The starting design is a nanobody against a head-tail adaptor protein from an unclassified Caudoviricetes phage, and it sits on the target mainly through CDR2, CDR3 and the adjoining framework. All structures and binding outcomes described here come from computation, not from experiment.

Target: MIDVAEAIDEEAVQVAWRTFAADTYSHGNLVPGAATPSTLWAMIQPASGRTMSDVPEGLRVEVALVGWSRTSVAVDNEIDYGGETYRVGWVKPWPMGNYTKFAMMKKVAA

Starting nanobody: EVQLVESGGGLVQPGGSLRLSCAASGRTFSNYAMGWFRQAPGQEREFVALIFPSGSFTDYSDSAKGRFTISRDNAKNTVYLQMNSLKPEDTGVYFCAAADIDDPDELYWGQGTQVTVSS

Modelled complex:
């Protein structure tokens, strides 16, 4: 008998990752910050009630994935995983190994 | 809460090996990410190795990669650090640490075990 709950994959993955400069305003118009593409090595897994216990309640229903990385992932960064693009909606320092824990939701097309 | 007890430290020659153990008691071990840290005299405690609850994800500091192996036995509530090719700069007190994956604000420490690498 296989314990499916214990078989949930916690493997590190290398994924496309985009950081953004701060948005600015020109003549009252929003100018979106520039994207900088890179790669990210992170542990990523499906969101669950247990891994989302410290995510603010108002965000939980939209979170699809939770991740951990020693790279400083920030809110509004984008990550490609499993053929989909996700937006980081929440981050928190994680003290084990100087990791950042982050939660991300599927990016909705504009 | 969880209680952590390290063992296996000692005096070893450069190039030698040691295996550290950390026995956990208390809360469910399978929810914890486990790690090893070390502290040399006059230095801050530094990260050495990390293993996630299932054991399938591990990570190492640059100084540990290729020489140290972290592993866990969830049936025995124990995490191990196999240290090979030891160098004098590996000398220090080695601490076991536990972080509940469900509540990462809770970080637990053992009392530490001394590792001395000296000719």
């Amino acid at each position: 008998m296989i314990d499916v709950a214990e078989a949930i994959d916690e493997e590190a993955v290398q994924v496309a990752w985009r950081t953004f400069a701060a948005d600015t305003y020109s003549h009252g118009n929003l100018v979106p910050g520039a994207a900088t593409p890179s790669t990210l090595w992170a542990m990523i897994q499906p969101a669950s009630g247990r891994t989302m216990s410290d995510v603010p309640e108002g965000l939980r229903v939209e979170v699809a994935l939770v991740g951990w990385s020693r790279t400083s992932v920030a809110v509004d960064n984008e990550i490609d995983y499993g053929g989909e693009t996700y937006r980081v909606g929440w981050v928190k320092p994680w003290p084990m190994g100087n990791y950042t824990k982050f939660a991300m939701m599927k990016k909705v097309a504009a | 809460e969880v209680q952590l007890v390290e063992s296996g430290g000692g005096l070893v020659q450069p190039g030698g090996s040691l295996r550290l153990s950390c026995a956990a008691s208390g809360r469910t071990f399978s929810n914890y990410a486990m790690g090893w840290f070390r502290q040399a005299p006059g230095q801050e405690r530094e990260f050495v190795a990390l293993i996630f609850p299932s054991g399938s994800f591990t990570d190492y500091s640059d100084s540990a990669k290729g020489r140290f192996t972290i592993s866990r036995d969830n049936a025995k509530n124990t995490v191990y650090l196999q240290m090979n090719s030891l160098k004098p700069e590996d000398t220090g007190v080695y601490f076991c640490a536990a972080a509940d994956i469900d509540d990462p604000d809770e970080l637990y420490w053992g009392q530490g075990t001394q590792v001395t690498v000296s000719s």

Residues are numbered sequentially along each chain, not by an antibody scheme. In CDR2, Phe52 lies against the target's Glu10, Met43, Trp68 and Trp94, with Phe57 alongside. CDR3 reaches from the target's Trp94 toward Arg50, Ser53 and Asp54, while framework Phe37 and Phe47 cover the target's Met96 and Gly97. The binder's Asp59 and Asp105 form salt bridges with the target's Arg70 and Lys92, respectively. Each variant is built on, and compared with, the baseline: the best design up to that point.

S54K+F57Y leaves predicted affinity about the same. The binder's Ser54 hydrogen-bonds to the target's Glu10, whereas Lys54 and its neighbours turn to Glu11. Tyr57 keeps most of the phenylalanine's packing and adds a hydrogen bond to the target's Tyr99, but Phe52 loses the target's Trp68. The gains and losses may cancel.

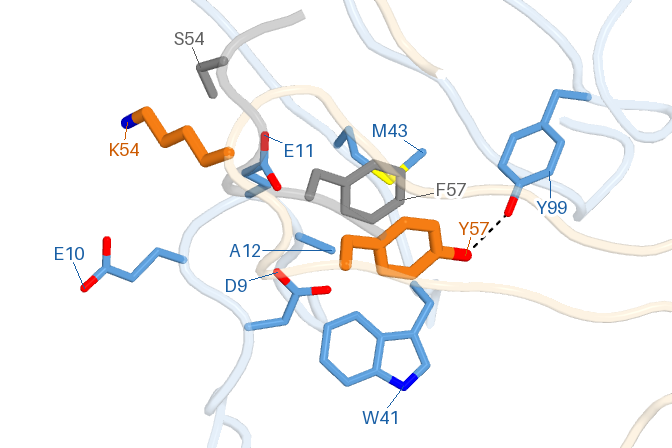
S54K+F57Y near the target's Glu10, Glu11 and Tyr99, with old side chains gray, new ones orange and target residues blue. Only one of the repeated predictions is pictured each time, with dashes for its possible hydrogen bonds; the text goes by what most predictions agree on, which may be fewer bonds.

With F52T+D102Q, predicted affinity falls sharply. No reliable binding arrangement emerges, so the cause must be inferred. Threonine is too small to span the hydrophobic target surface under Phe52, though replacing Asp102, which contacts the target's Arg50 and Ser53, could also contribute.

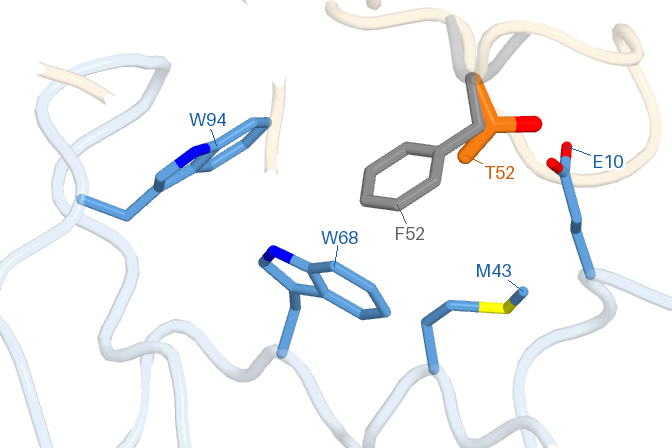
F52T, laid onto the earlier pose, with the target's Glu10, Met43, Trp68 and Trp94.

S56G+P104V makes little difference to the modelled interaction. The backbones of Gly55 and Gly56 gain hydrogen bonds to the target's Glu10. Val104 keeps the proline's contact with the target's Trp94, reaches Lys101 and bonds to Asp54 through its backbone. These additions bring no clear benefit, and neither mutation is kept.

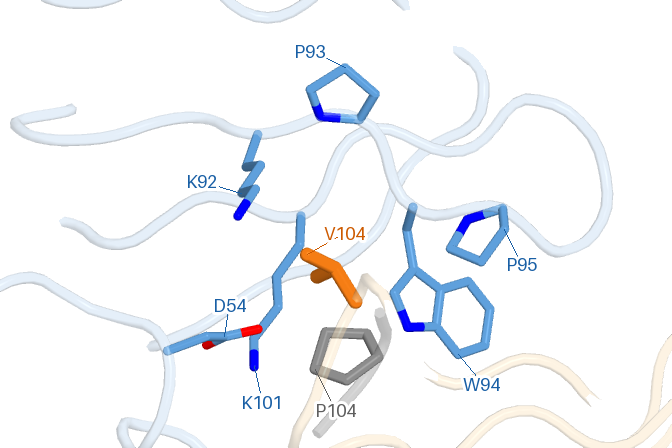
P104V among the target's Asp54, Trp94 and Lys101.

The modelled interaction becomes much weaker with F52S+L107W. The nanobody no longer settles into a dependable position. Serine removes the ring that covers the target's Met43 and tryptophans, while Trp107 puts a bulky group where leucine meets the target's Pro95. Either could be responsible.

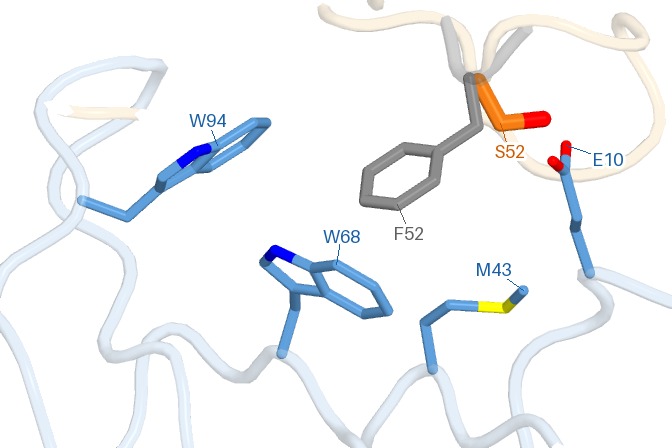
F52S, superimposed on the earlier pose, beside the target's Met43, Trp68 and Trp94.

For G55Y+D103L, predicted affinity holds roughly steady. Gly55 only grazes the target's Glu10, and tyrosine finds no lasting partner. Leu103 brushes the target's Ser53 just as aspartate does. Although Leu107 picks up the target's Met96, the new side chains seem too peripheral to matter.

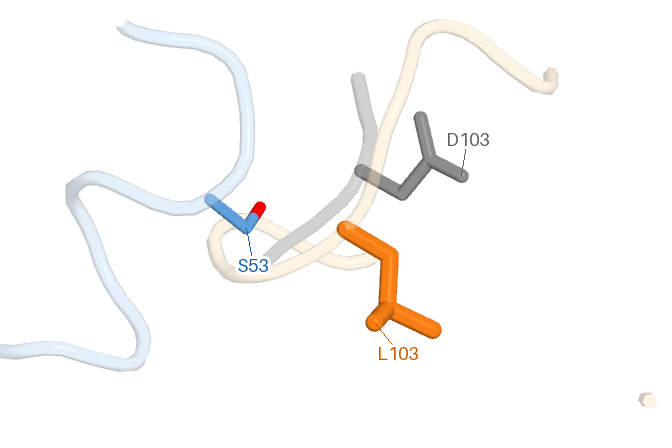
D103L next to the target's Ser53.

G35L+S56F causes a large fall in predicted affinity. Both original residues are small and hardly meet the target, Gly35 near its Met96 and Ser56 near its Glu10. The variant cannot be placed with confidence. Crowding is plausible, especially at position 35, where a side chain could disturb the neighbouring framework.

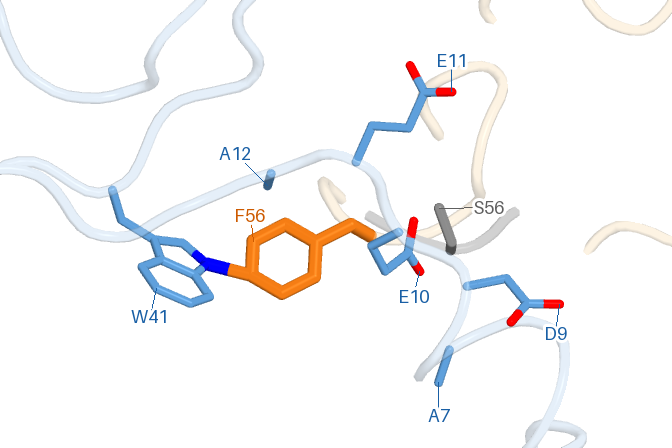
S56F near the target's Asp9, Glu10, Glu11 and Trp41.

Under F52L+A98V, the modelled interaction weakens greatly. There is no trustworthy complex to inspect. Leucine is hydrophobic but lacks the flat face that Phe52 offers the target's tryptophans, so hydrophobicity alone may be insufficient. Valine also adds bulk at the base of CDR3, where Ala98 skims the target's Met96.

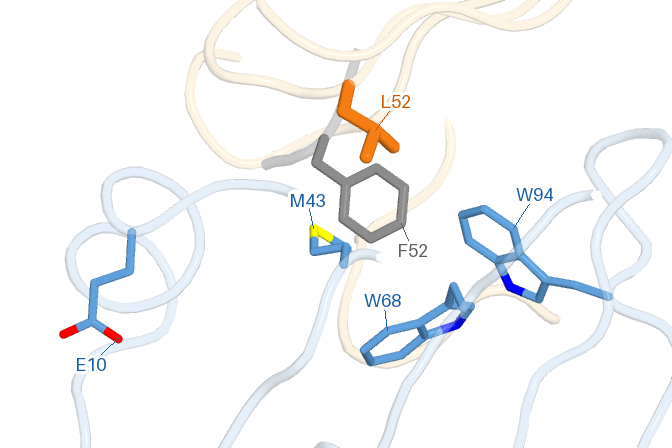
F52L with the target's Glu10, Met43, Trp68 and Trp94.

S54G+I101L raises predicted affinity. Gly54 gives up serine's side-chain contacts with the target's Glu10 but keeps the backbone hydrogen bond. Leu101 rests on the target's Trp68 and Trp94, as isoleucine does, and Phe57 gains the target's Ala42. A more flexible CDR2 turn or a better-fitting branch at 101 could be the reason, but the contacts do not settle it. Both mutations enter the baseline.

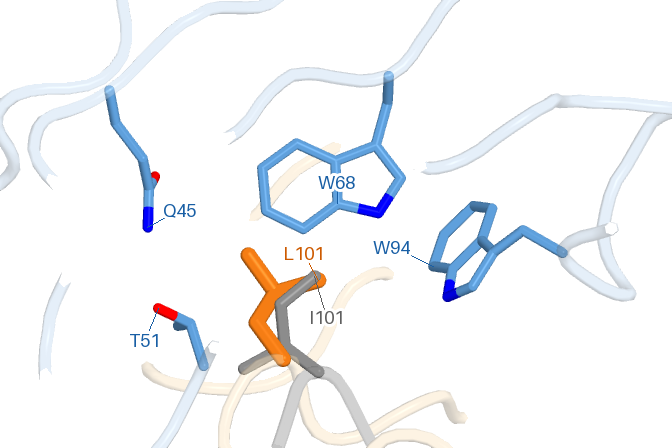
I101L beside the target's Trp68 and Trp94.

Predicted affinity drops steeply with F52Y+P53V. The binding position becomes uncertain. Tyrosine keeps the ring, but its hydroxyl may fit poorly among the target's Met43, Trp68 and Trp94. Replacing Pro53, which touches the target's Ile8, could equally alter the shape of CDR2.

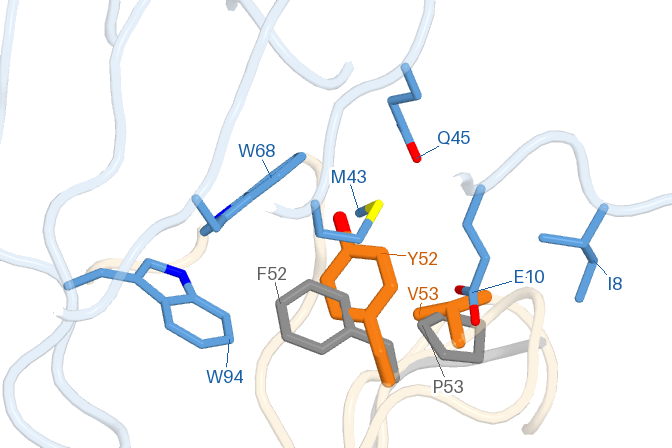
F52Y+P53V, overlaid on the earlier pose, near the target's Ile8, Met43, Trp68 and Trp94.

F52I+L107P makes the modelled interaction far weaker. No convincing placement is found. Branched isoleucine probably cannot reproduce the ring's fit against the target's tryptophans, and proline constrains the backbone where Leu107 lies on the target's Pro95 and Met96.

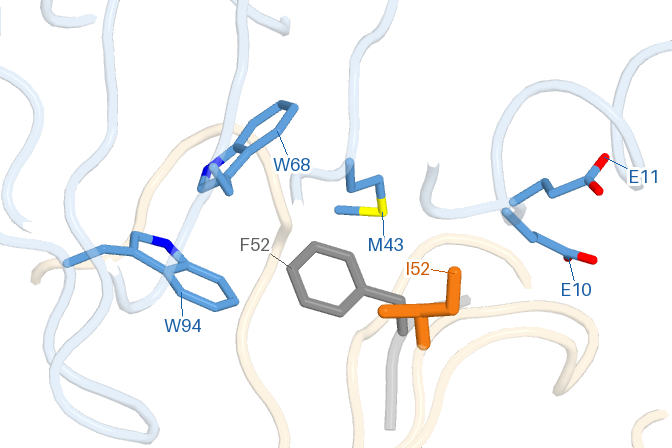
F52I with the target's Met43, Trp68 and Trp94.

With F52M+E106D, predicted affinity falls a long way. Met52 still touches the target's Met43 but loses Trp68 and Trp94, and Phe57 leaves the target's Ala42. Neither glutamate nor aspartate at binder position 106 has a stable target contact. That points toward the lost aromatic packing at 52 as the likelier cause.

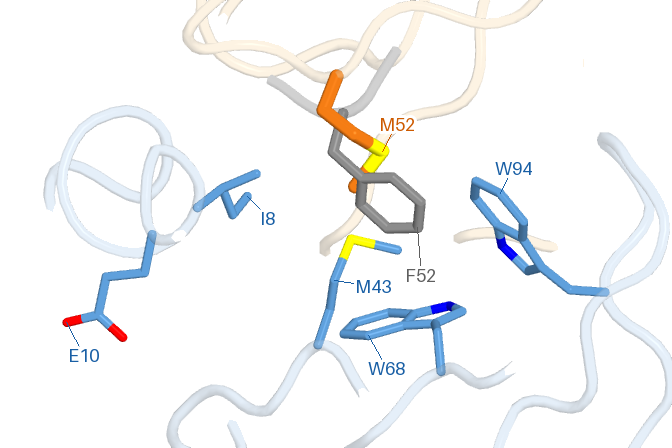
F52M facing the target's Met43, Trp68 and Trp94.

A33W+S56T weakens the modelled interaction. Ala33 touches only the target's Trp94, while tryptophan also reaches Trp68 and Met96, and Thr56 hydrogen-bonds to the target's Glu11. However, the nanobody moves: Phe52 loses the target's Trp94, Gly54 its bond to Glu10, and Phe57 its contact with Trp41. The large ring appears to gain its contacts at its neighbours' expense.

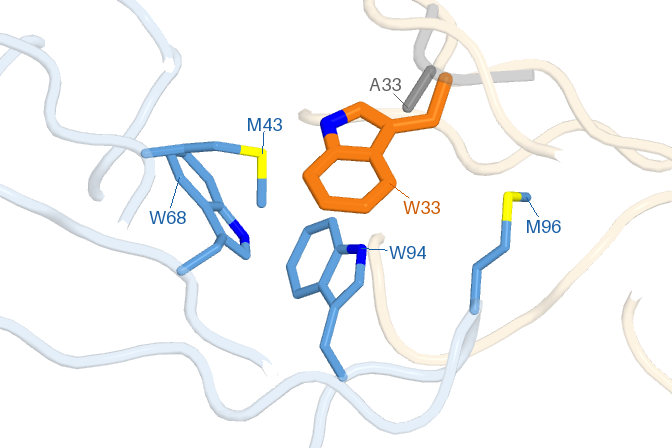
A33W among the target's Met43, Trp68, Trp94 and Met96.

Predicted affinity rises with N31T+L50F. Thr31 lightly touches the target's Arg50, where asparagine has no consistent contact. Phe50 keeps leucine's hold on the target's Met96 and Tyr99 but releases Trp94, as do the binder's Ala33 and Ala99. Meanwhile Phe57 trades the target's Ala42 for Glu10 and Trp68, and Leu101 reaches the target's Arg50. An aromatic ring plausibly suits the methionine and tyrosine, though its effect is not isolated. Both mutations are carried forward.

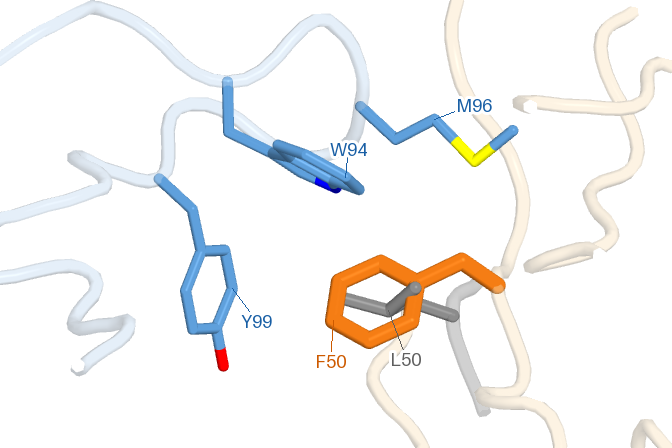
L50F against the target's Trp94, Met96 and Tyr99.

The modelled interaction gets stronger with D102G+D103S. Gly102 keeps the backbone hydrogen bond to the target's Ser53 and adds bonds to the backbones of Arg50 and Asp54, while Ser103 stays at the margin. Leu101 moves from the target's Arg50 and Ser53 to Trp68 and a backbone bond with Lys101, and Ala99 regains the target's Trp94. Glycine probably lets CDR3 approach more closely, and removing negative charge near the target's Asp54 may help. This becomes the baseline.

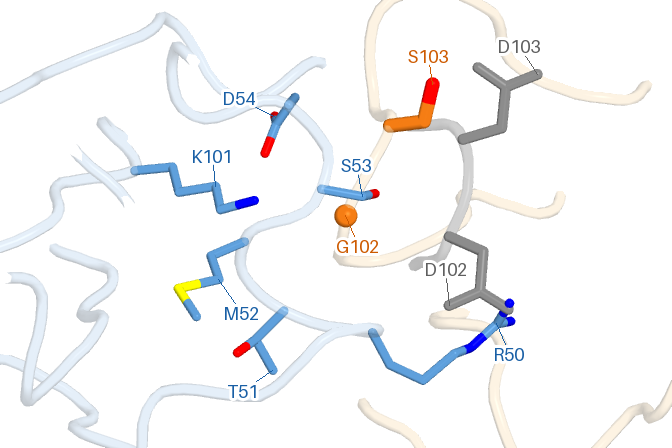
D102G+D103S alongside the target's Arg50, Ser53, Asp54 and Lys101.

A33D+G55T lowers predicted affinity severely. The complex loses any well-defined arrangement. Aspartate puts a charge beside the target's hydrophobic Trp94 and Met96, which alanine only skirts. Threonine may also strain the turn where Gly55 now bonds to the target's Glu10.

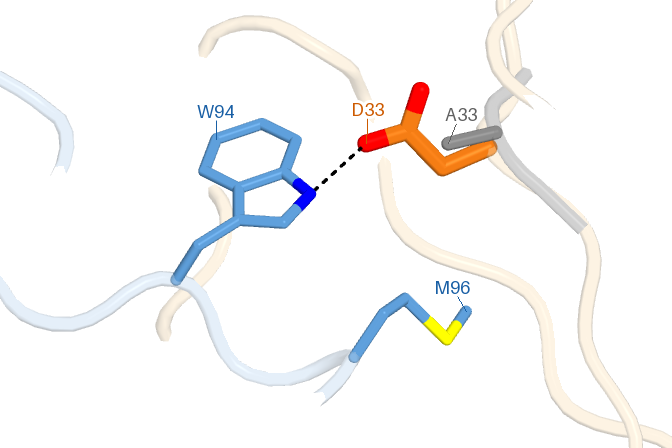
A33D near the target's Trp94 and Met96.

With L101Y+D105Q, predicted affinity falls. Tyr101 keeps the backbone bond to the target's Lys101 but leaves Trp68 and Trp94, instead lying against Arg50 and Thr51 and hydrogen-bonding to Glu10. Neutral Gln105 loses the salt bridge to the target's Lys92. The new contacts apparently fail to repay the lost hydrophobic packing and charge pairing.

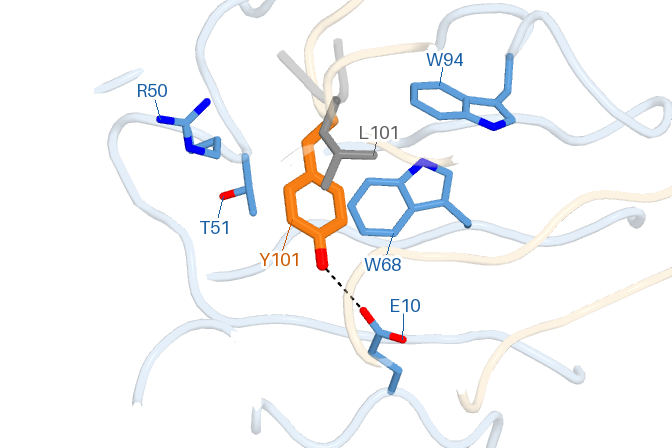
L101Y among the target's Glu10, Arg50, Thr51, Trp68 and Trp94.

The modelled interaction is much weaker for F57R+A99K. No credible docking results. Phe57 covers the target's Glu10, Met43, Trp68 and Tyr99, and Ala99 sits against the target's Trp94. Long, charged side chains are probably hard to bury on these largely hydrophobic surfaces.

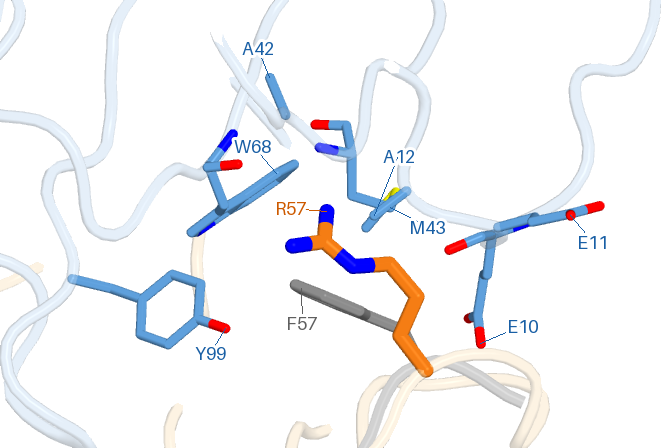
F57R, placed on the earlier pose, with the target's Glu10, Met43, Trp68 and Tyr99.

A33F+F50V brings a steep fall in predicted affinity. Phe33 takes up the target's Met43, Trp68 and Trp94, while the smaller Val50 keeps the target's Met96 but loses Tyr99. As the binder repositions, Phe52 leaves both target tryptophans for Glu11 and Tyr99, and Gly54 switches from Glu10 to Glu11. The new ring seems to compete with Phe52 for the same surface.

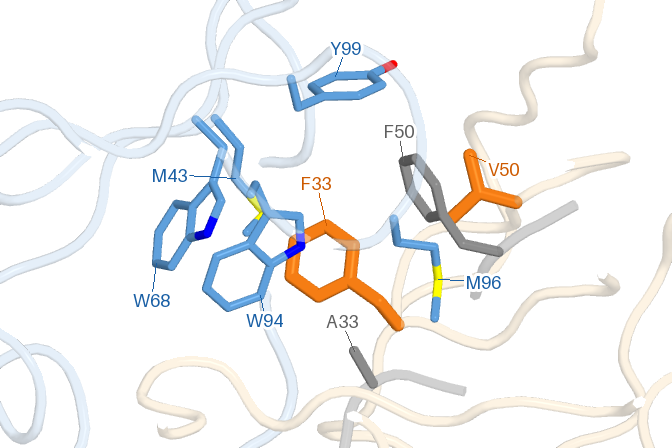
A33F+F50V with the target's Met43, Trp68, Trp94, Met96 and Tyr99.

For A33W+G55K, the modelled interaction weakens substantially. Trp33 spreads across the target's Met43, Trp68, Trp94, Met96 and Tyr99, yet Phe52 again loses Trp94. Lys55 finds no stable partner, and the backbone bonds from binder positions 54 to 56 to the target's Glu10 disappear. Broad contact by one residue seems poor compensation for unsettling CDR2.

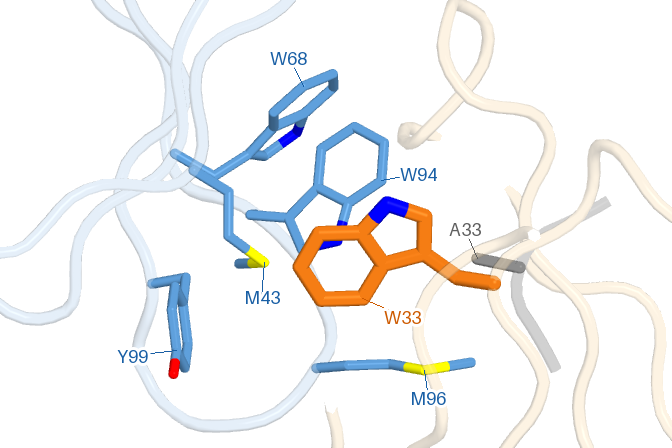
A33W over the target's Met43, Trp68, Trp94, Met96 and Tyr99.

The best design overall carries N31T+L50F+S54G+I101L+D102G+D103S. Its predicted affinity is far above that of the start, although its modelled interface is only moderately confident.

Final nanobody: EVQLVESGGGLVQPGGSLRLSCAASGRTFSTYAMGWFRQAPGQEREFVAFIFPGGSFTDYSDSAKGRFTISRDNAKNTVYLQMNSLKPEDTGVYFCAAADLGSPDELYWGQGTQVTVSS

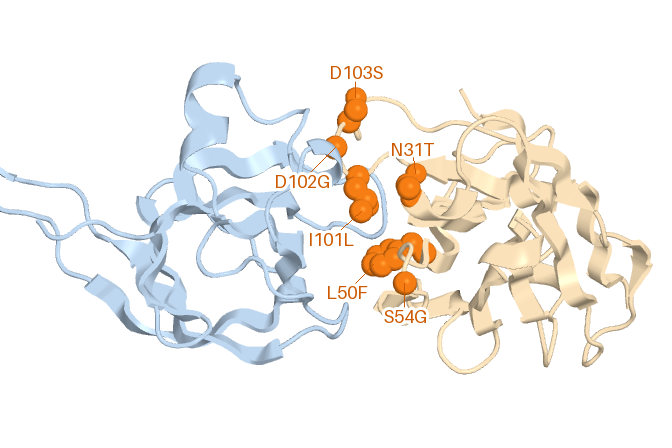
The final complex, with the target pale blue, the binder pale orange and side chains that differ from the start as orange spheres.

The predictions favor a binder that covers the target's Met43, Trp68, Trp94, Met96 and Tyr99 with well-fitted hydrophobic side chains. Phe52 appears central, since every variant replacing it fares much worse, although each carries a second mutation. Around it, the preferred set is Phe50, an aromatic residue at 57, Leu101 and small alanines at 33 and 99, supported by framework Phe37 and Phe47.

At the edges, the models favor compact residues that let the backbone make hydrogen bonds: Gly54 and Gly55 toward the target's Glu10, and Gly102, followed by Ser103, toward the target's Arg50, Ser53 and Asp54. They also support keeping the binder's Asp59 and Asp105 opposite the target's Arg70 and Lys92. They disfavor large rings at binder position 33, charges on the hydrophobic patch, and added contacts that pull Phe52 off the target's tryptophans.